User: The target is coenzyme PQQ synthesis protein D (PqqD).

Target sequence: MRVRASDISARTIGDETIVLSLSTSKYFTITGVGTRLFELLAEDRSLDDLVGAITSEYEIDADTARRDIEAFLGRLRDAELLH

Starting nanobody, numbered sequentially along the chain: EVQLVESGGGLVQPGGSLRLSCAASGRTFSIIIMAWYRQAPGKGRELVAGIIGYDTTAYADSVKGRFTISRDNAKNTLYLQMNSLRPEDTAVYYCVAVRRTNNRGFVVTEPTNEYWGQGTLVTVSS

A model of the two together, with the target as the first chain:
Amino acid sequence: MRVRASDISARTIGDETIVLSLSTSKYFTITGVGTRLFELLAEDRSLDDLVGAITSEYEIDADTARRDIEAFLGRLRDAELLH
Amino acid sequence: EVQLVESGGGLVQPGGSLRLSCAASGRTFSIIIMAWYRQAPGKGRELVAGIIGYDTTAYADSVKGRFTISRDNAKNTLYLQMNSLRPEDTAVYYCVAVRRTNNRGFVVTEPTNEYWGQGTLVTVSS
């Protein structure tokens, strides 16, 4: 899984990532830990890769992290931002 | 709390140029995205060009190299310089501004603080 490289423009300001999707003509705001996940997804990552990175960088248990990351990935997929 | 007024539309021949302006007023200090959308007759609205902050721009492939988006922070004004206009550029052009949300979380959200202008008609015809 990775964020689509073509037809989007993104910039991180503080703890927020702003995304413009040219292919869907939509824009999104990603906040909190999602900002870090979006950055990690600039490259191909498995769910396990993401859980490992988040649990190593944040005080969150693996089960909670996995559940939240799956929800985040689902929203990226619905927004057509995943490759 | 944000008002947007577009101007600069009109009738122009193919190959011509127009400059659209969008004056923003109200609570403009928190605007994080400004963009131009267009809607051709019988079509949906499409994002033409956007600017994140003051310097991060994006363009639809159909307008790359012909259109330039810019933002004058001192005047709170968004511009779209449209060169080499084609008949397929005919549309109502809308200015859009999005204020930073105070929503926090581990989620992707669409911005809820978006504001739209009334639109300005651009007609490219010989």

All structures and binding outcomes here are computed predictions, not measurements.

Tell me what the binder substitutions V98->P and G105->R together do to affinity.

Model: They sharply lower predicted affinity. In the starting CDR3, V98 rests against target Y27 and G105's backbone hydrogen-bonds to target T31; the mutant cannot be placed reliably. Adding proline or losing glycine could distort the loop, but their effects cannot be separated.

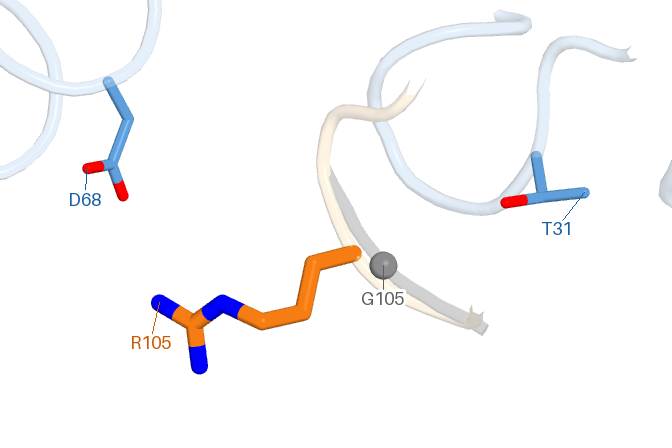
Binder G105->R near target T31 and D68, with the old side chain gray, the new one orange and target residues blue. Throughout, dashed lines are the polar contacts of just the one model drawn; some don't hold up in repeat predictions, and the text doesn't count them.

User: Should I prioritize I52->S with T109->D?

Model: No, predicted binding falls steeply. Binder I52 in CDR2 contacts target A10, R11, I18 and L20, while binder T109 pairs backbones with target T29. No dependable complex emerges for this mutant. Lost hydrophobic packing or aspartate's poor fit to strand geometry might be responsible.

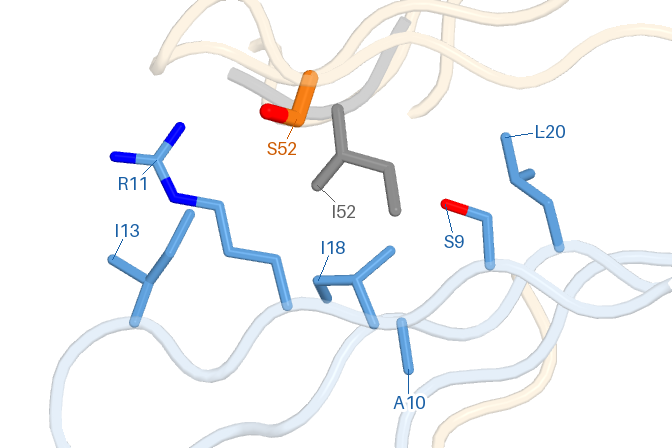
Binder I52->S, overlaid on the earlier pose, with target S9, A10, R11, I13, I18 and L20.

User: Identify the impact of Y54->R with A58->G on binding strength.

Model: Predicted strength increases, making this the running best. Both CDR2 positions only graze the target beforehand, and neither gains contacts. Elsewhere, binder T57 gains a backbone hydrogen bond to target S9, and binder F106 shifts toward target I30. CDR2 may settle differently, though neither substitution can be credited alone.

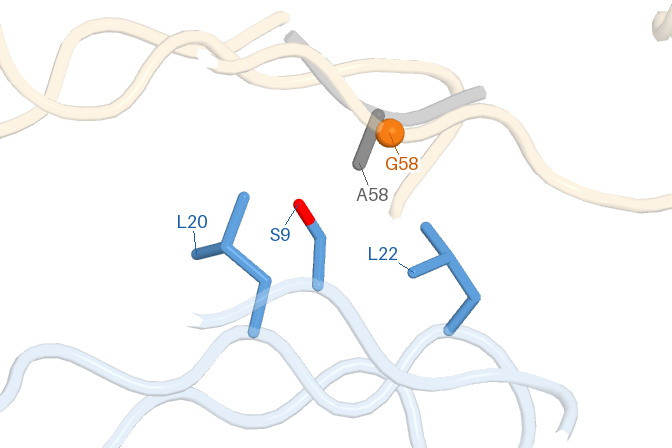
Binder A58->G with target S9, L20 and L22.

User: Would the G53->L mutant bind better or worse than the running best?

Model: Neither; it is predicted to bind about the same. Glycine skims target I13, whereas leucine lies against target R11, I13 and I18. Binder I32 loses its contact with I13, possibly offsetting the gain. Glycine stays.

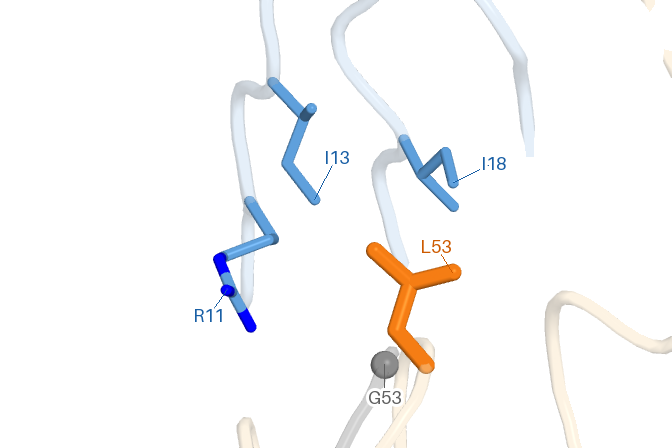
Binder G53->L with target R11, I13 and I18.

User: Could F106->L give the binder a tighter hold?

Model: No, the modelled hold stays similar. Phenylalanine at this CDR3 position touches target I30, while leucine meets target V33 and D68, apparently an even trade.

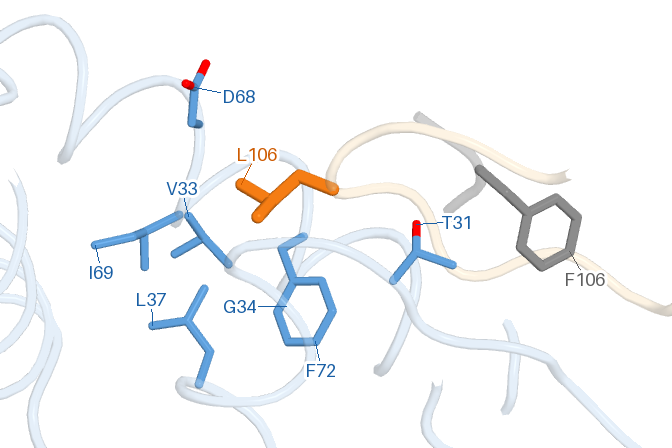
Binder F106->L, with the old binder overlaid on the new pose, near target T31, V33, L37, D68 and F72.

User: Tell me what T56->Y does to affinity.

Model: It leaves predicted affinity about unchanged. Threonine leans on target R11; tyrosine also reaches target S9 and A10, hydrogen-bonding to the latter's backbone. These extra contacts bring no evident advantage, so threonine stays.

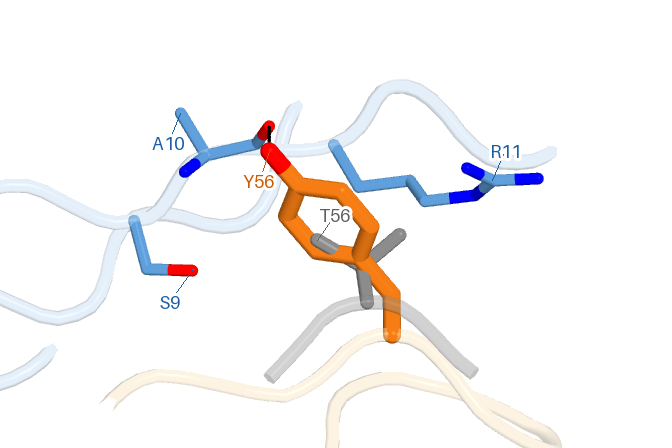
Binder T56->Y with target S9, A10 and R11.

User: Should I prioritize T56->D?

Model: No, expected binding falls. Aspartate keeps the contact with target R11 and adds a salt bridge, but binder T57 loses its backbone bond to target S9. That loss, or repulsion from neighboring binder D55, may outweigh the new attraction.

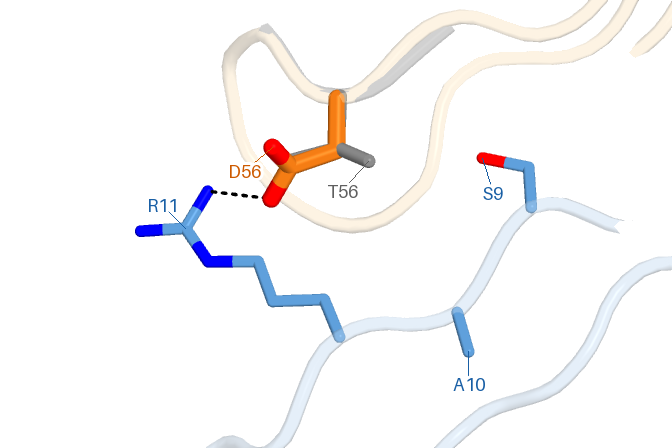
Binder T56->D with target S9, A10 and R11.

User: Identify the impact of V108->Y on binding strength.

Model: Computed strength is essentially unaffected. Valine sits against target F28, while tyrosine only brushes target Y27, F28 and A79. The larger ring seems to find no snug site, and valine is kept.

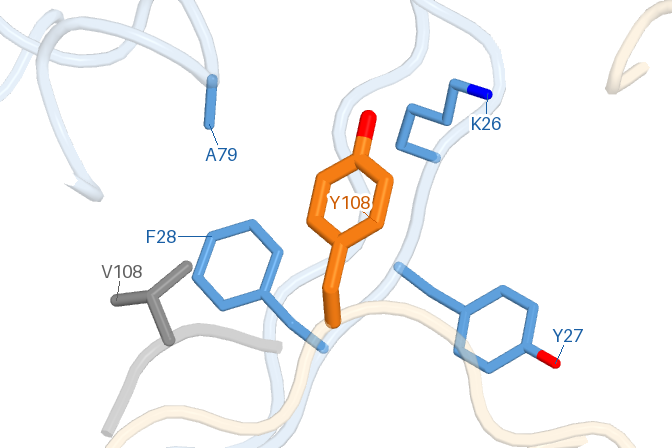
Binder V108->Y, with the old binder overlaid on the new pose, near target K26, Y27, F28 and A79.

User: Would E114->W bind better or worse than the running best?

Model: Far worse, by prediction. Binder E114 touches and hydrogen-bonds to target Y27; with tryptophan, the binder's placement becomes uncertain. The bulky ring probably cannot replace glutamate as a hydrogen-bond acceptor.

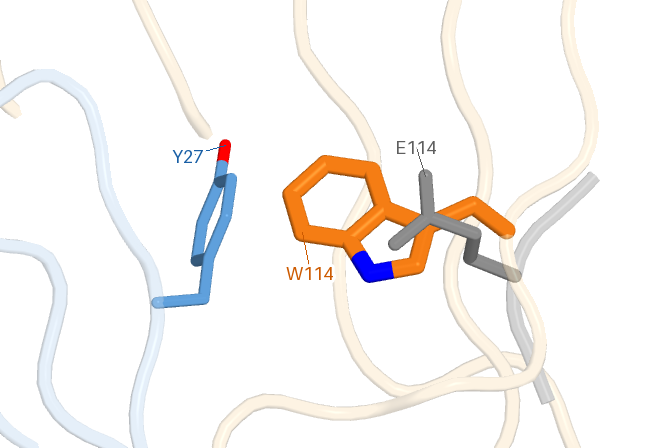
Binder E114->W with target Y27.

User: Could P111->L tighten the hold?

Model: Yes, the predicted hold is tighter, and this becomes the running best. Proline simply rests on target Y27. Leucine contacts target Y27, F28 and T29 and forms a backbone-to-backbone hydrogen bond with Y27, while binder V107 gains one with target T31. Unlike proline, leucine has a backbone NH, which plausibly helps CDR3 pair along this target strand. Binder Y37 also switches its hydrogen bond from target S25 to Y27.

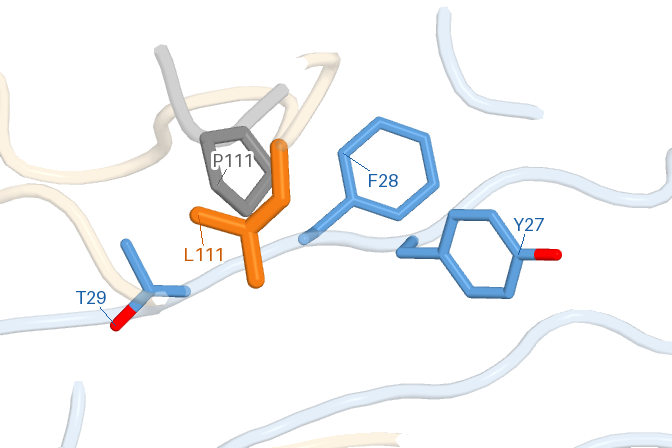
Binder P111->L with target Y27, F28 and T29.

User: Tell me what G53->L does to affinity in this background.

Model: Predicted affinity again hardly moves. Leucine turns a glancing contact into packing against target I13 and I18, but binder I32 again loses I13, suggesting that one contact merely replaces another.

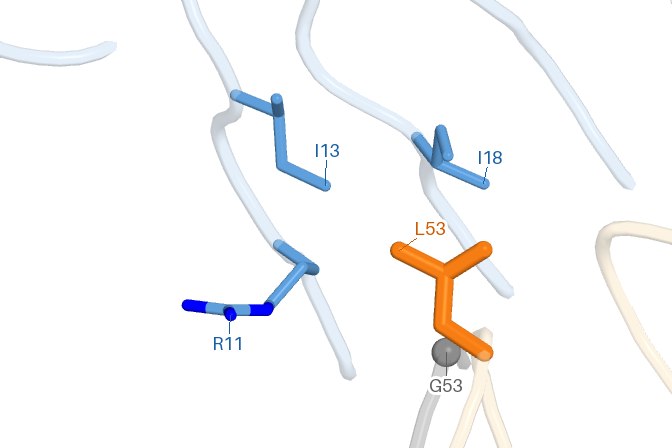
Binder G53->L with target R11, I13 and I18.

User: Should I prioritize F106->Q?

Model: Yes, predicted binding rises, giving a new running best. Both residues hydrogen-bond through their backbone to target T31, and binder E110 loses contact with target K26, so the contacts do not explain the gain. Perhaps polar glutamine better suits a position where the ring no longer has a steady packing partner.

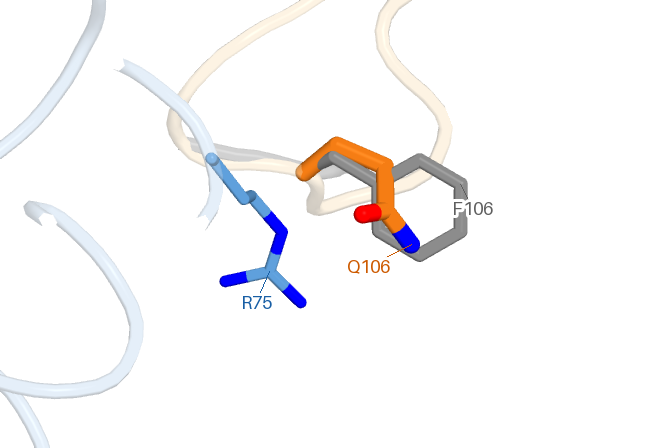
Binder F106->Q with target R75.

User: Identify the impact of D55->L on binding strength.

Model: Modelled strength is about the same. Aspartate's salt bridge with target R11 gives way to a faint touch from leucine, suggesting that the bridge contributes little overall. Aspartate stays.

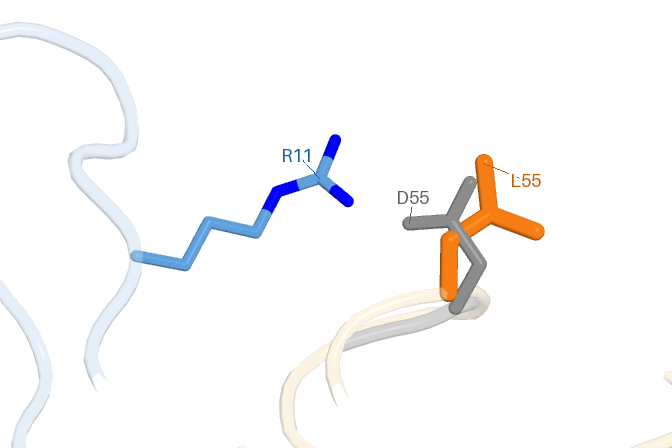
Binder D55->L with target R11.

User: Would I52->W bind better or worse than the running best?

Model: It is predicted to bind far worse. Both residues contact target S9, A10, R11, I18 and L20, so the partners alone do not explain the drop. Tryptophan may be too bulky to sit comfortably where isoleucine fits.

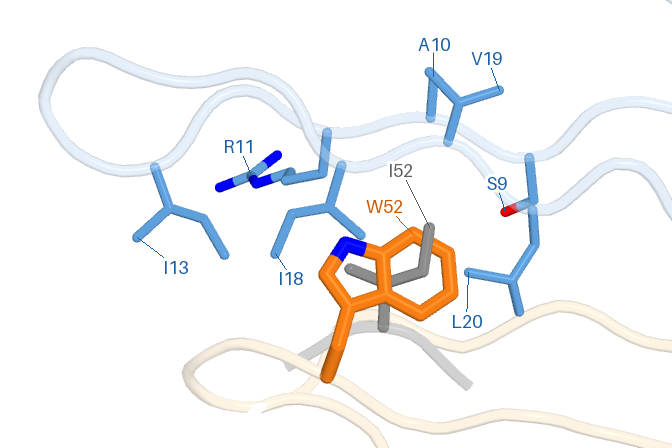
Binder I52->W with target S9, A10, R11, I18 and L20.

User: Could G53->I with E110->S give a tighter hold?

Model: No, the expected hold is looser. Isoleucine adds packing against target I13 and I18, and serine retains glutamate's contact with target F28. Isoleucine's branching might strain CDR2 where leucine does not, or glutamate's length and charge might matter; the pair leaves this unresolved.

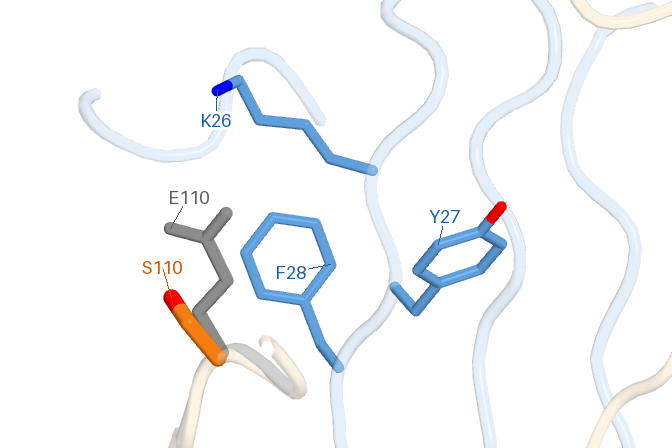
Binder E110->S with target K26, Y27 and F28.

User: Tell me what V96->L with T109->M does to affinity.

Model: It greatly lowers predicted affinity. Leucine meets target Y27 more fully than valine, but methionine lies against target F28 without threonine's backbone bond to target T29. Binder V107 also loses its bond to target T31. Disrupted strand pairing is a plausible cause, though neither substitution is isolated.

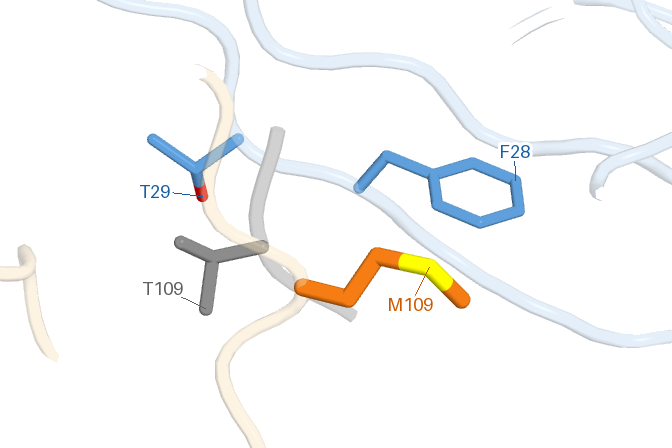
Binder T109->M with target F28 and T29.

User: Should I prioritize R100->K?

Model: There is no particular reason to; predicted binding is similar. Lysine preserves arginine's salt bridge with target E16, so either positive side chain appears to serve.

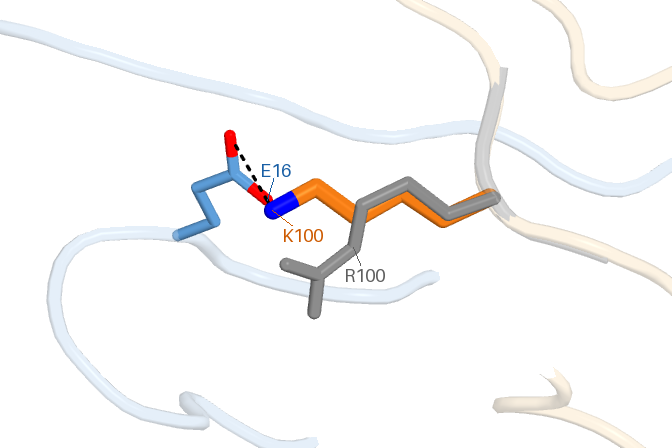
Binder R100->K with target E16.

User: Identify the impact of D55->G on binding strength.

Model: Computed strength is about unchanged, so the running best stands. The salt bridge to target R11 disappears, while binder N103 gains a hydrogen bond to target T29. As with leucine here, the bridge seems dispensable.

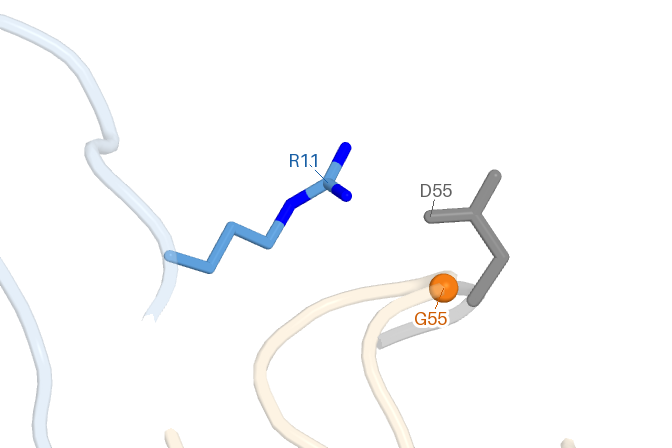
Binder D55->G with target R11.

User: Which design is best overall?

Model: The one carrying Y54->R, A58->G, P111->L and F106->Q. It is predicted to bind far better than the start, with a confidently modelled interface.

Its sequence: EVQLVESGGGLVQPGGSLRLSCAASGRTFSIIIMAWYRQAPGKGRELVAGIIGRDTTGYADSVKGRFTISRDNAKNTLYLQMNSLRPEDTAVYYCVAVRRTNNRGQVVTELTNEYWGQGTLVTVSS

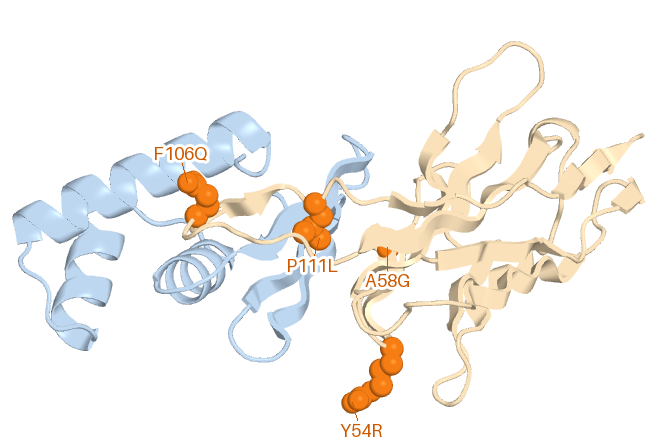
The whole final complex, with the target pale blue, the binder pale orange and side chains that differ from the start as orange spheres.

User: What does this target want from a binder?

Model: The predictions favor a CDR3 that pairs its backbone with target Y27, T29 and T31, through binder L111, T109 and V107 respectively. They prefer leucine to proline at binder position 111 and, in that background, glutamine to phenylalanine at 106. Around target Y27, the favored design has hydrophobic packing from binder I33 and V98, a hydrogen bond from binder Y37, and glutamate retained at 114.

In CDR2, they favor a medium-sized hydrophobic residue, I52, against target I18 and L20, along with the binder's R54 and G58 pair and T57's backbone bond to target S9. Binder position 100 accepts arginine or lysine opposite target E16, position 55 need not be charged, and larger side chains at 53, 56 or 108 bring no predicted gain.

They argue against tryptophan at binder 52 or 114 and aspartate at 56. Substitutions at 96, 98, 105, 109 and 110, serine at 52 and isoleucine at 53 also warrant caution, though that evidence comes only from double mutants.